How does a small helical protein grip a surface where aromatic rings lie among both acidic and basic side chains? That was the problem posed by this site on L-ectoine synthase from Oceanobacillus iheyensis.

The target sequence was: MIVKSLEDIQGTEDHQKGETWESRRFVLNKDNVGFSLNDTIIKAGTESYFWYKNHIEAVYCIEGEGEVEKKDTGEVWQLKPGTMYLLNDNDKHYLRAKTQMRMVCVFNPALVGTETHDEDGVYPLLAE

The starting design, an 85-residue minibinder, was: NNLSKKEREALVKKYLKRVARKLLRHAPDDEADKFIELEQDGAYKEMTLGDILALLQGFRAATTDPKKAAVLDELIADIQAVMAQ

Every structure and binding outcome here was predicted, and none was measured.

At the start, the binder's first two helices set Ala20, Leu24 and Ile36 against an aromatic patch formed by the target's Tyr49, Trp51 and Tyr123. Polar side chains around them met the target's Asp120, Lys53, Lys71 and Lys92. Each mutant was made from the best binder up to that point, the current lead, and judged against it.

## Mutant 1: position 39

With Glu39 changed to Arg, the binder was predicted to bind much more tightly. The glutamate, on helix 2, had hydrogen-bonded to the target's Tyr123 but sat close to the negative charge of its Asp120. Arginine formed a salt bridge with that aspartate, probably turning repulsion into attraction. This mutant became the current lead.

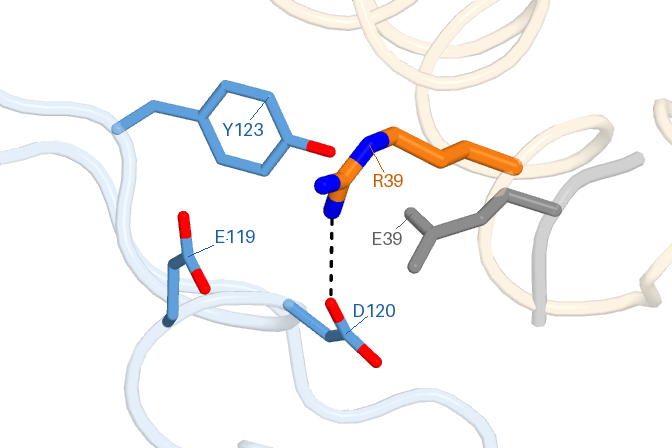
Glu39 to Arg is shown near target Asp120 and Tyr123, with the old side chain gray, the new one orange and target residues blue. Dashes in these pictures mark polar contacts in a single prediction; a bond that most other predictions lack is treated as absent in the text.

## Mutant 2: positions 13, 36 and 41

Lys13 to Trp, Ile36 to Trp and Asp41 to Met were together predicted to be very harmful. The original residues had supplied salt bridges to the target's Asp120 and Lys53, along with packing against its aromatic patch. No reliable binding arrangement emerged, and no single substitution could be blamed.

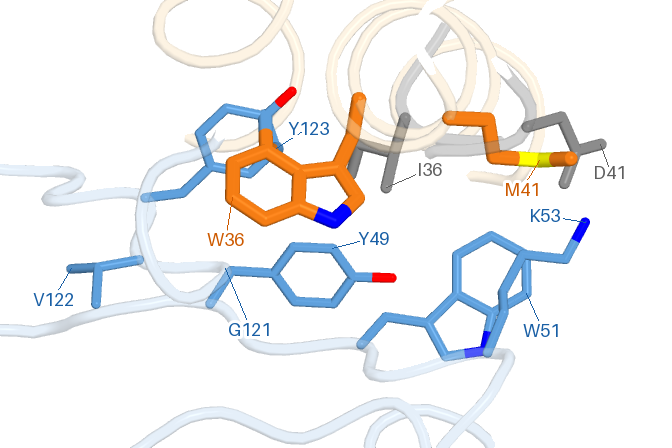
Ile36 to Trp and Asp41 to Met are shown with target Tyr49, Trp51, Lys53 and Tyr123.

## Mutant 3: positions 20, 39 and 59

A mutant combining Ala20 to Met, Arg39 to Glu and Phe59 to Met was predicted to bind far more weakly. Met20 still touched the target's Tyr123, and position 59 stayed out of the interface. Glu39 again faced the target's Asp120, making charge repulsion a likely contributor.

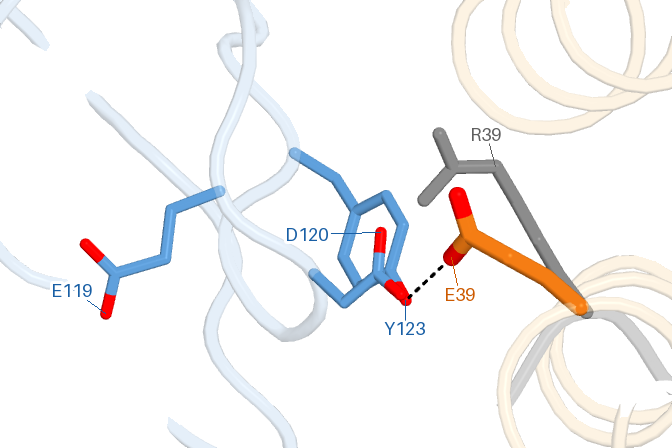
Arg39 to Glu is shown with target Asp120 and Tyr123.

## Mutant 4: position 13

Lys13 to Tyr, on helix 1, was predicted to be harmful. A salt bridge to the target's Asp120 gave way to hydrogen bonds with its Thr116 and Asp118. The binder shifted, and its Lys17 and Ala20 lost contact with target Tyr123, a cost that the new bonds apparently did not repay.

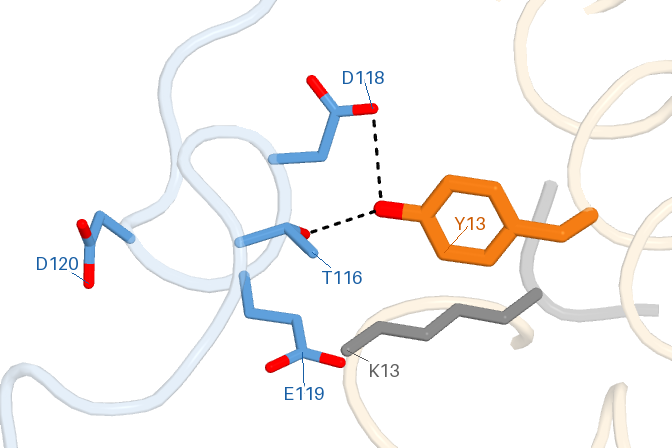
Lys13 to Tyr is shown with target Thr116, Asp118 and Asp120.

## Mutant 5: position 26

His26 to Asn was predicted to be harmless, though no improvement. Neither side chain engaged the target consistently from this spot on helix 1, and the current lead kept its histidine.

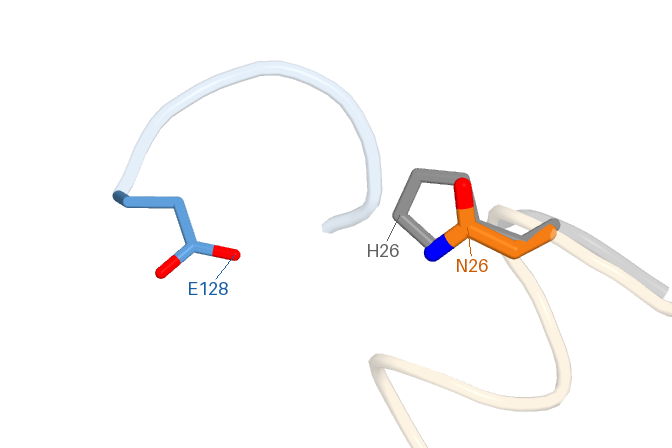
His26 to Asn is shown with target Glu128.

## Mutant 6: positions 16 and 78

Leu16 to Met and Asp78 to Glu were predicted to be slightly helpful as a pair, and both were carried forward. These positions, on helices 1 and 4, had no lasting contact with the target before or after, so the contacts did not explain the gain.

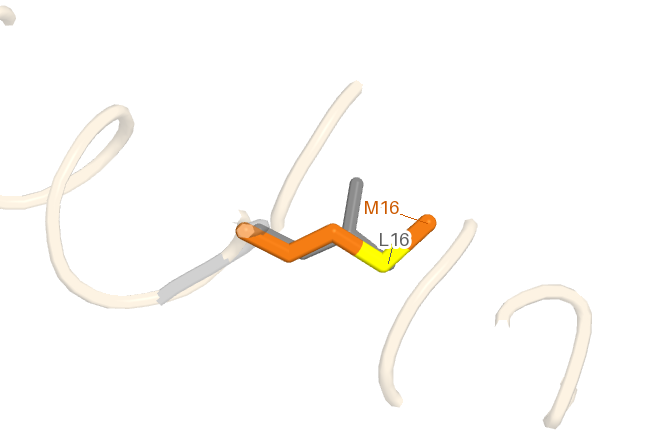
Leu16 to Met is shown, with no target residue near enough to draw.

## Mutant 7: positions 31, 39 and 73

Glu31 to Leu, Arg39 to Ile and Asp73 to Ser left predicted binding about the same and were not kept. Positions 31 and 73 lay outside the interface. Isoleucine rested against the target's Asp120, while the binder's Lys17 gained a salt bridge to that aspartate, perhaps making up for the one lost with arginine.

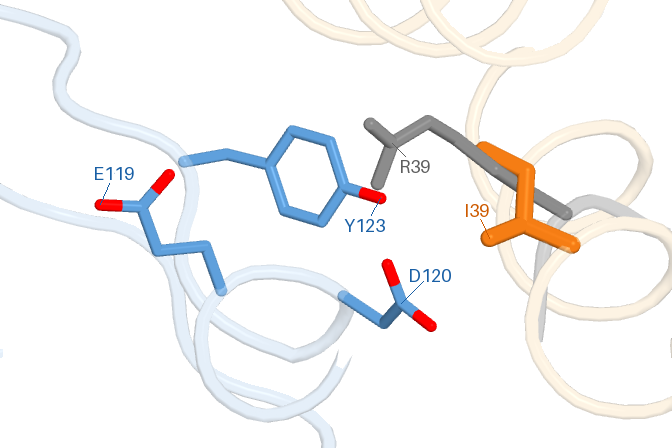
Arg39 to Ile is shown with target Asp120 and Tyr123.

## Mutant 8: positions 13, 15 and 39

With Lys13 to Arg, Tyr15 to Glu and Arg39 to Ile, the binder was predicted to bind more tightly, and all three entered the current lead. Arg13 kept the salt bridge to the target's Asp120 and also lay against its Thr116, hydrogen-bonding to the backbone there. Ile39 and Lys17 of the binder again met the aspartate, while Glu15 made no regular contact. Arginine's broad guanidinium group can serve several partners at once, which may explain the gain, although it was not tested alone.

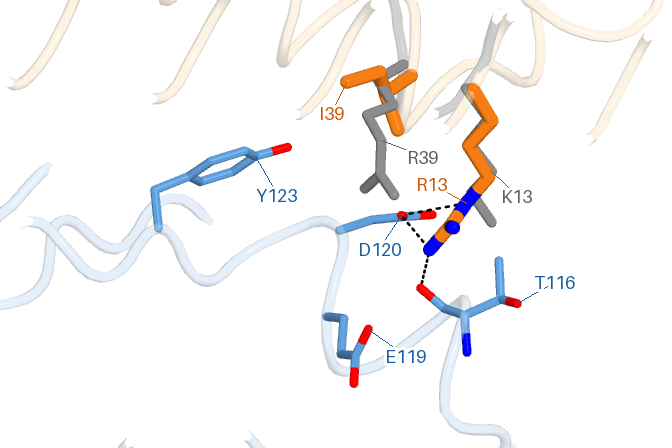
Lys13 to Arg and Arg39 to Ile are shown with target Thr116, Asp120 and Tyr123.

## Mutant 9: positions 13, 24 and 37

Arg13 to His, Leu24 to Asp and Glu37 to Ser were predicted to be severely harmful, and the binder could not be placed with confidence. Leu24 had nestled against the target's Tyr49, Tyr123 and Leu125, a plausibly poor home for a carboxylate. Shortening residues 13 and 37 may also have cost contacts.

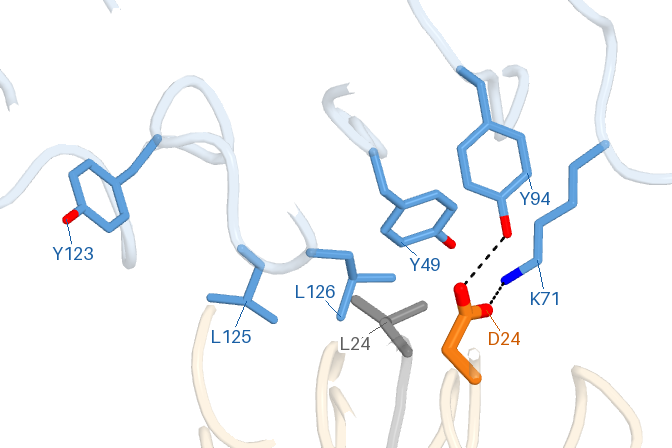
Leu24 to Asp is shown with target Tyr49, Tyr123 and Leu125.

## Mutant 10: position 29

After Asp29 to Glu, in a loop, the binder was predicted to bind slightly more weakly. Aspartate had only grazed the target's Lys71, whereas the longer glutamate leaned on it and hydrogen-bonded to target Tyr94. However, the binder's Asp30 lost its salt bridge to that lysine, which may have outweighed the new contacts.

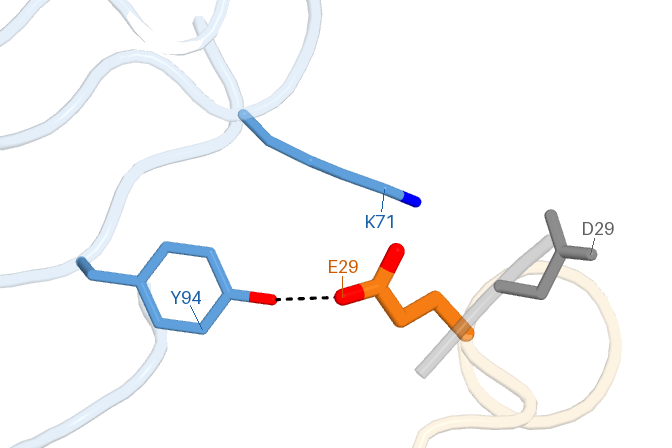
Asp29 to Glu is shown with target Lys71 and Tyr94.

## Mutant 11: positions 13, 28 and 33

For Arg13 to His, Pro28 to Trp and Asp33 to Tyr, the prediction was much weaker binding, with no dependable complex. Pro28 had been peripheral, but Asp33 had formed salt bridges with the target's Lys71 and Lys92 and a hydrogen bond with its Tyr49. Losing that charge was one possible cause among the three changes.

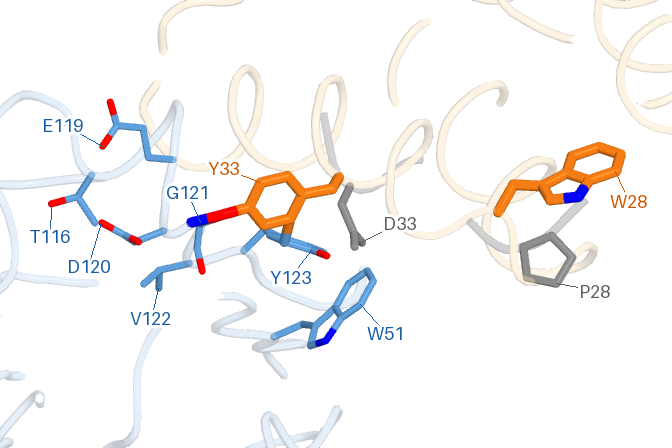
Asp33 to Tyr and Pro28 to Trp are shown near target Trp51, Asp120 and Tyr123, with the old binder overlaid on the new pose.

## Mutant 12: positions 24 and 36

Pairing Leu24 to Met with Ile36 to Trp was predicted to be very harmful. Both original residues had pressed against the target's aromatic patch, and the mutant's placement was uncertain. Since the replacements were also hydrophobic, size and shape probably mattered here.

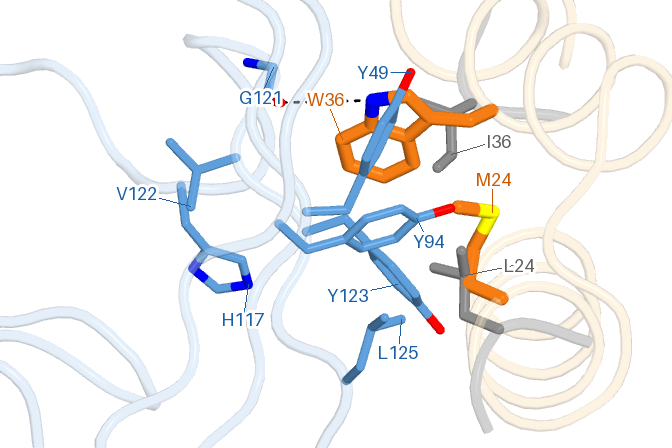
Leu24 to Met and Ile36 to Trp are shown near target Tyr49, Tyr123 and Leu125, with the old binder overlaid on the new pose.

## Mutant 13: positions 36 and 41

The mutant carrying Ile36 to Trp and Asp41 to Gln was predicted to bind far more weakly, and it found no convincing fit. Glutamine lacked the charge that had paired with the target's Lys53. Every mutant containing Trp36 fared badly, suggesting that the ring was too bulky, although it always came with other substitutions.

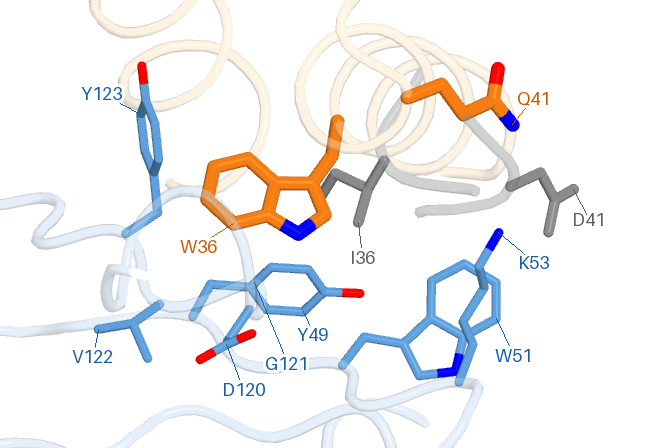
Ile36 to Trp and Asp41 to Gln are shown with target Tyr49, Trp51, Lys53 and Tyr123.

## Mutant 14: positions 13, 16 and 39

Arg13 to Lys, Met16 to Leu and Ile39 to Glu, all returns to starting residues, were predicted to be strongly harmful. Lys13 held the target's Asp120 but no longer reached its Thr116, and Leu16 remained outside the interface. Glu39 put a negative charge back beside the aspartate, again pointing to repulsion.

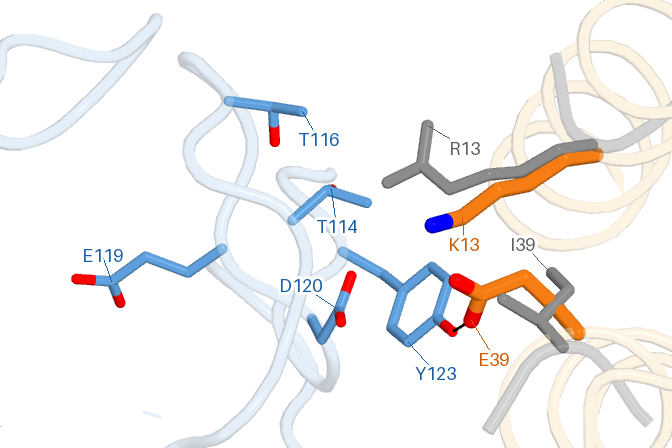
Arg13 to Lys and Ile39 to Glu are shown with target Thr116, Asp120 and Tyr123.

## Mutant 15: position 40

Gln40 to Asp alone was predicted to be very harmful, leaving no trustworthy model of the complex. From helix 2, glutamine had hydrogen-bonded to the target's backbone at Trp51 and Lys53 and touched its Asp120. Aspartate was probably too short for those bonds and poorly suited to an acidic neighbor.

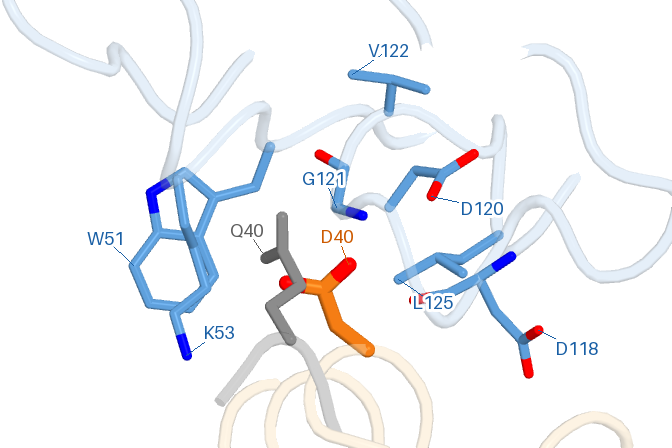
Gln40 to Asp is shown with target Trp51, Lys53 and Asp120.

## Mutant 16: positions 13, 37 and 40

With Arg13 to Lys, Glu37 to Tyr and Gln40 to Leu, the binder was predicted to bind much more weakly, and its position was unresolved. Leucine's side chain could not reproduce glutamine's hydrogen bonds. Replacing Arg13, or Glu37 beside the target's Trp51 and Lys53, may have added to the loss.

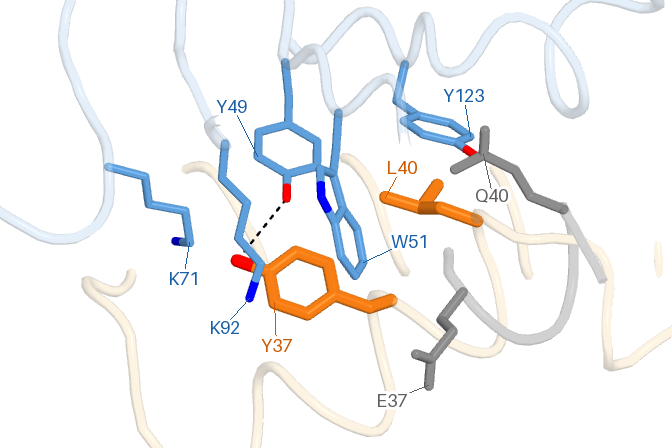
Gln40 to Leu and Glu37 to Tyr are shown near target Tyr49, Trp51 and Lys92, with the old binder overlaid on the new pose.

## Mutant 17: position 36

Ile36 to Lys was predicted to be highly harmful. Lysine still touched the target's Tyr49, Trp51 and Tyr123, but burying a charge among those rings was presumably costly. The binder's Asp30 also lost its salt bridge to target Lys71.

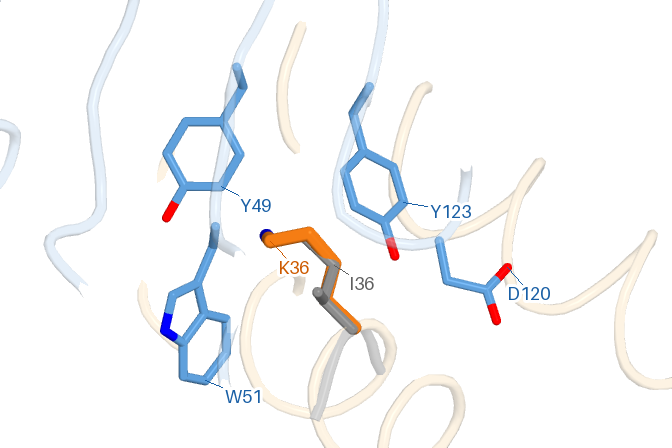
Ile36 to Lys is shown with target Tyr49, Trp51 and Tyr123.

## Mutant 18: position 24

Leu24 to Glu gave a mutant predicted to bind far more weakly, with no well-defined place on the target. Leucine had covered the target's Tyr49, Tyr123 and Leu125. This lone substitution supported the inference from the aspartate mutant that this nonpolar surface disfavored an acid.

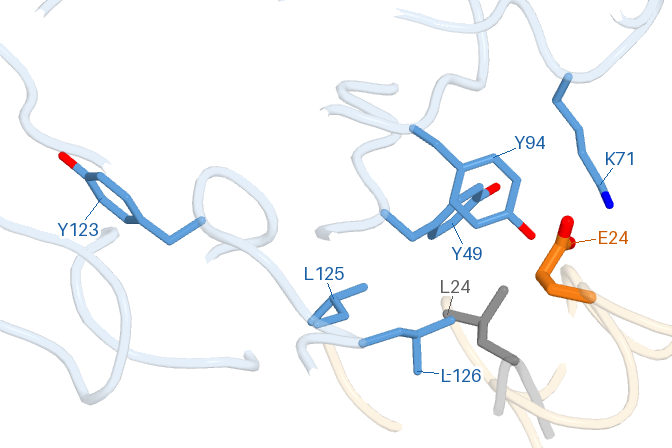
Leu24 to Glu is shown with target Tyr49, Tyr123 and Leu125.

## What the predictions favored

The best design overall was mutant 8: NNLSKKEREALVRKEMKRVARKLLRHAPDDEADKFIELIQDGAYKEMTLGDILALLQGFRAATTDPKKAAVLDELIAEIQAVMAQ

It differed from the start by Lys13 to Arg, Tyr15 to Glu, Leu16 to Met, Glu39 to Ile and Asp78 to Glu. It was predicted to bind much more tightly than the starting design, with moderate confidence in the modelled interface.

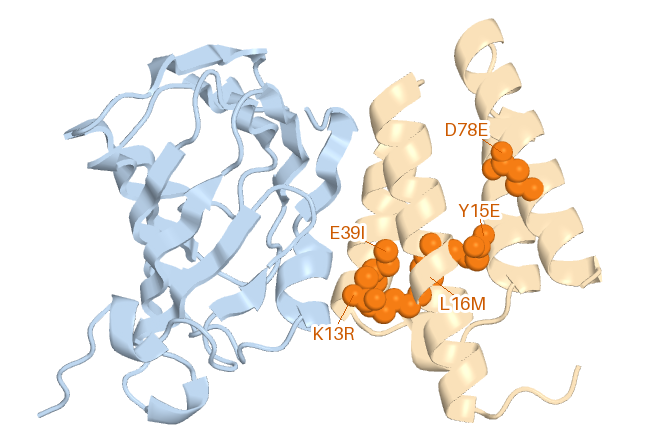
The final complex is shown with the target pale blue, the binder pale orange and side chains that differ from the start as orange spheres.

Against the target's aromatic patch, the predictions favored medium-sized, branched hydrophobic side chains, the binder's Leu24 and Ile36, with Gln40 reaching the target backbone nearby. Around the target's Asp120, they favored a positive residue at binder position 13 and arginine or isoleucine at 39. The binder's Asp30, Asp33 and Asp41 paired with target lysines, and its Lys17 and Arg21 with target acids, although none was tested alone. The choices to avoid were an acid at 24, 39 or 40, tyrosine at 13, and lysine or probably tryptophan at 36.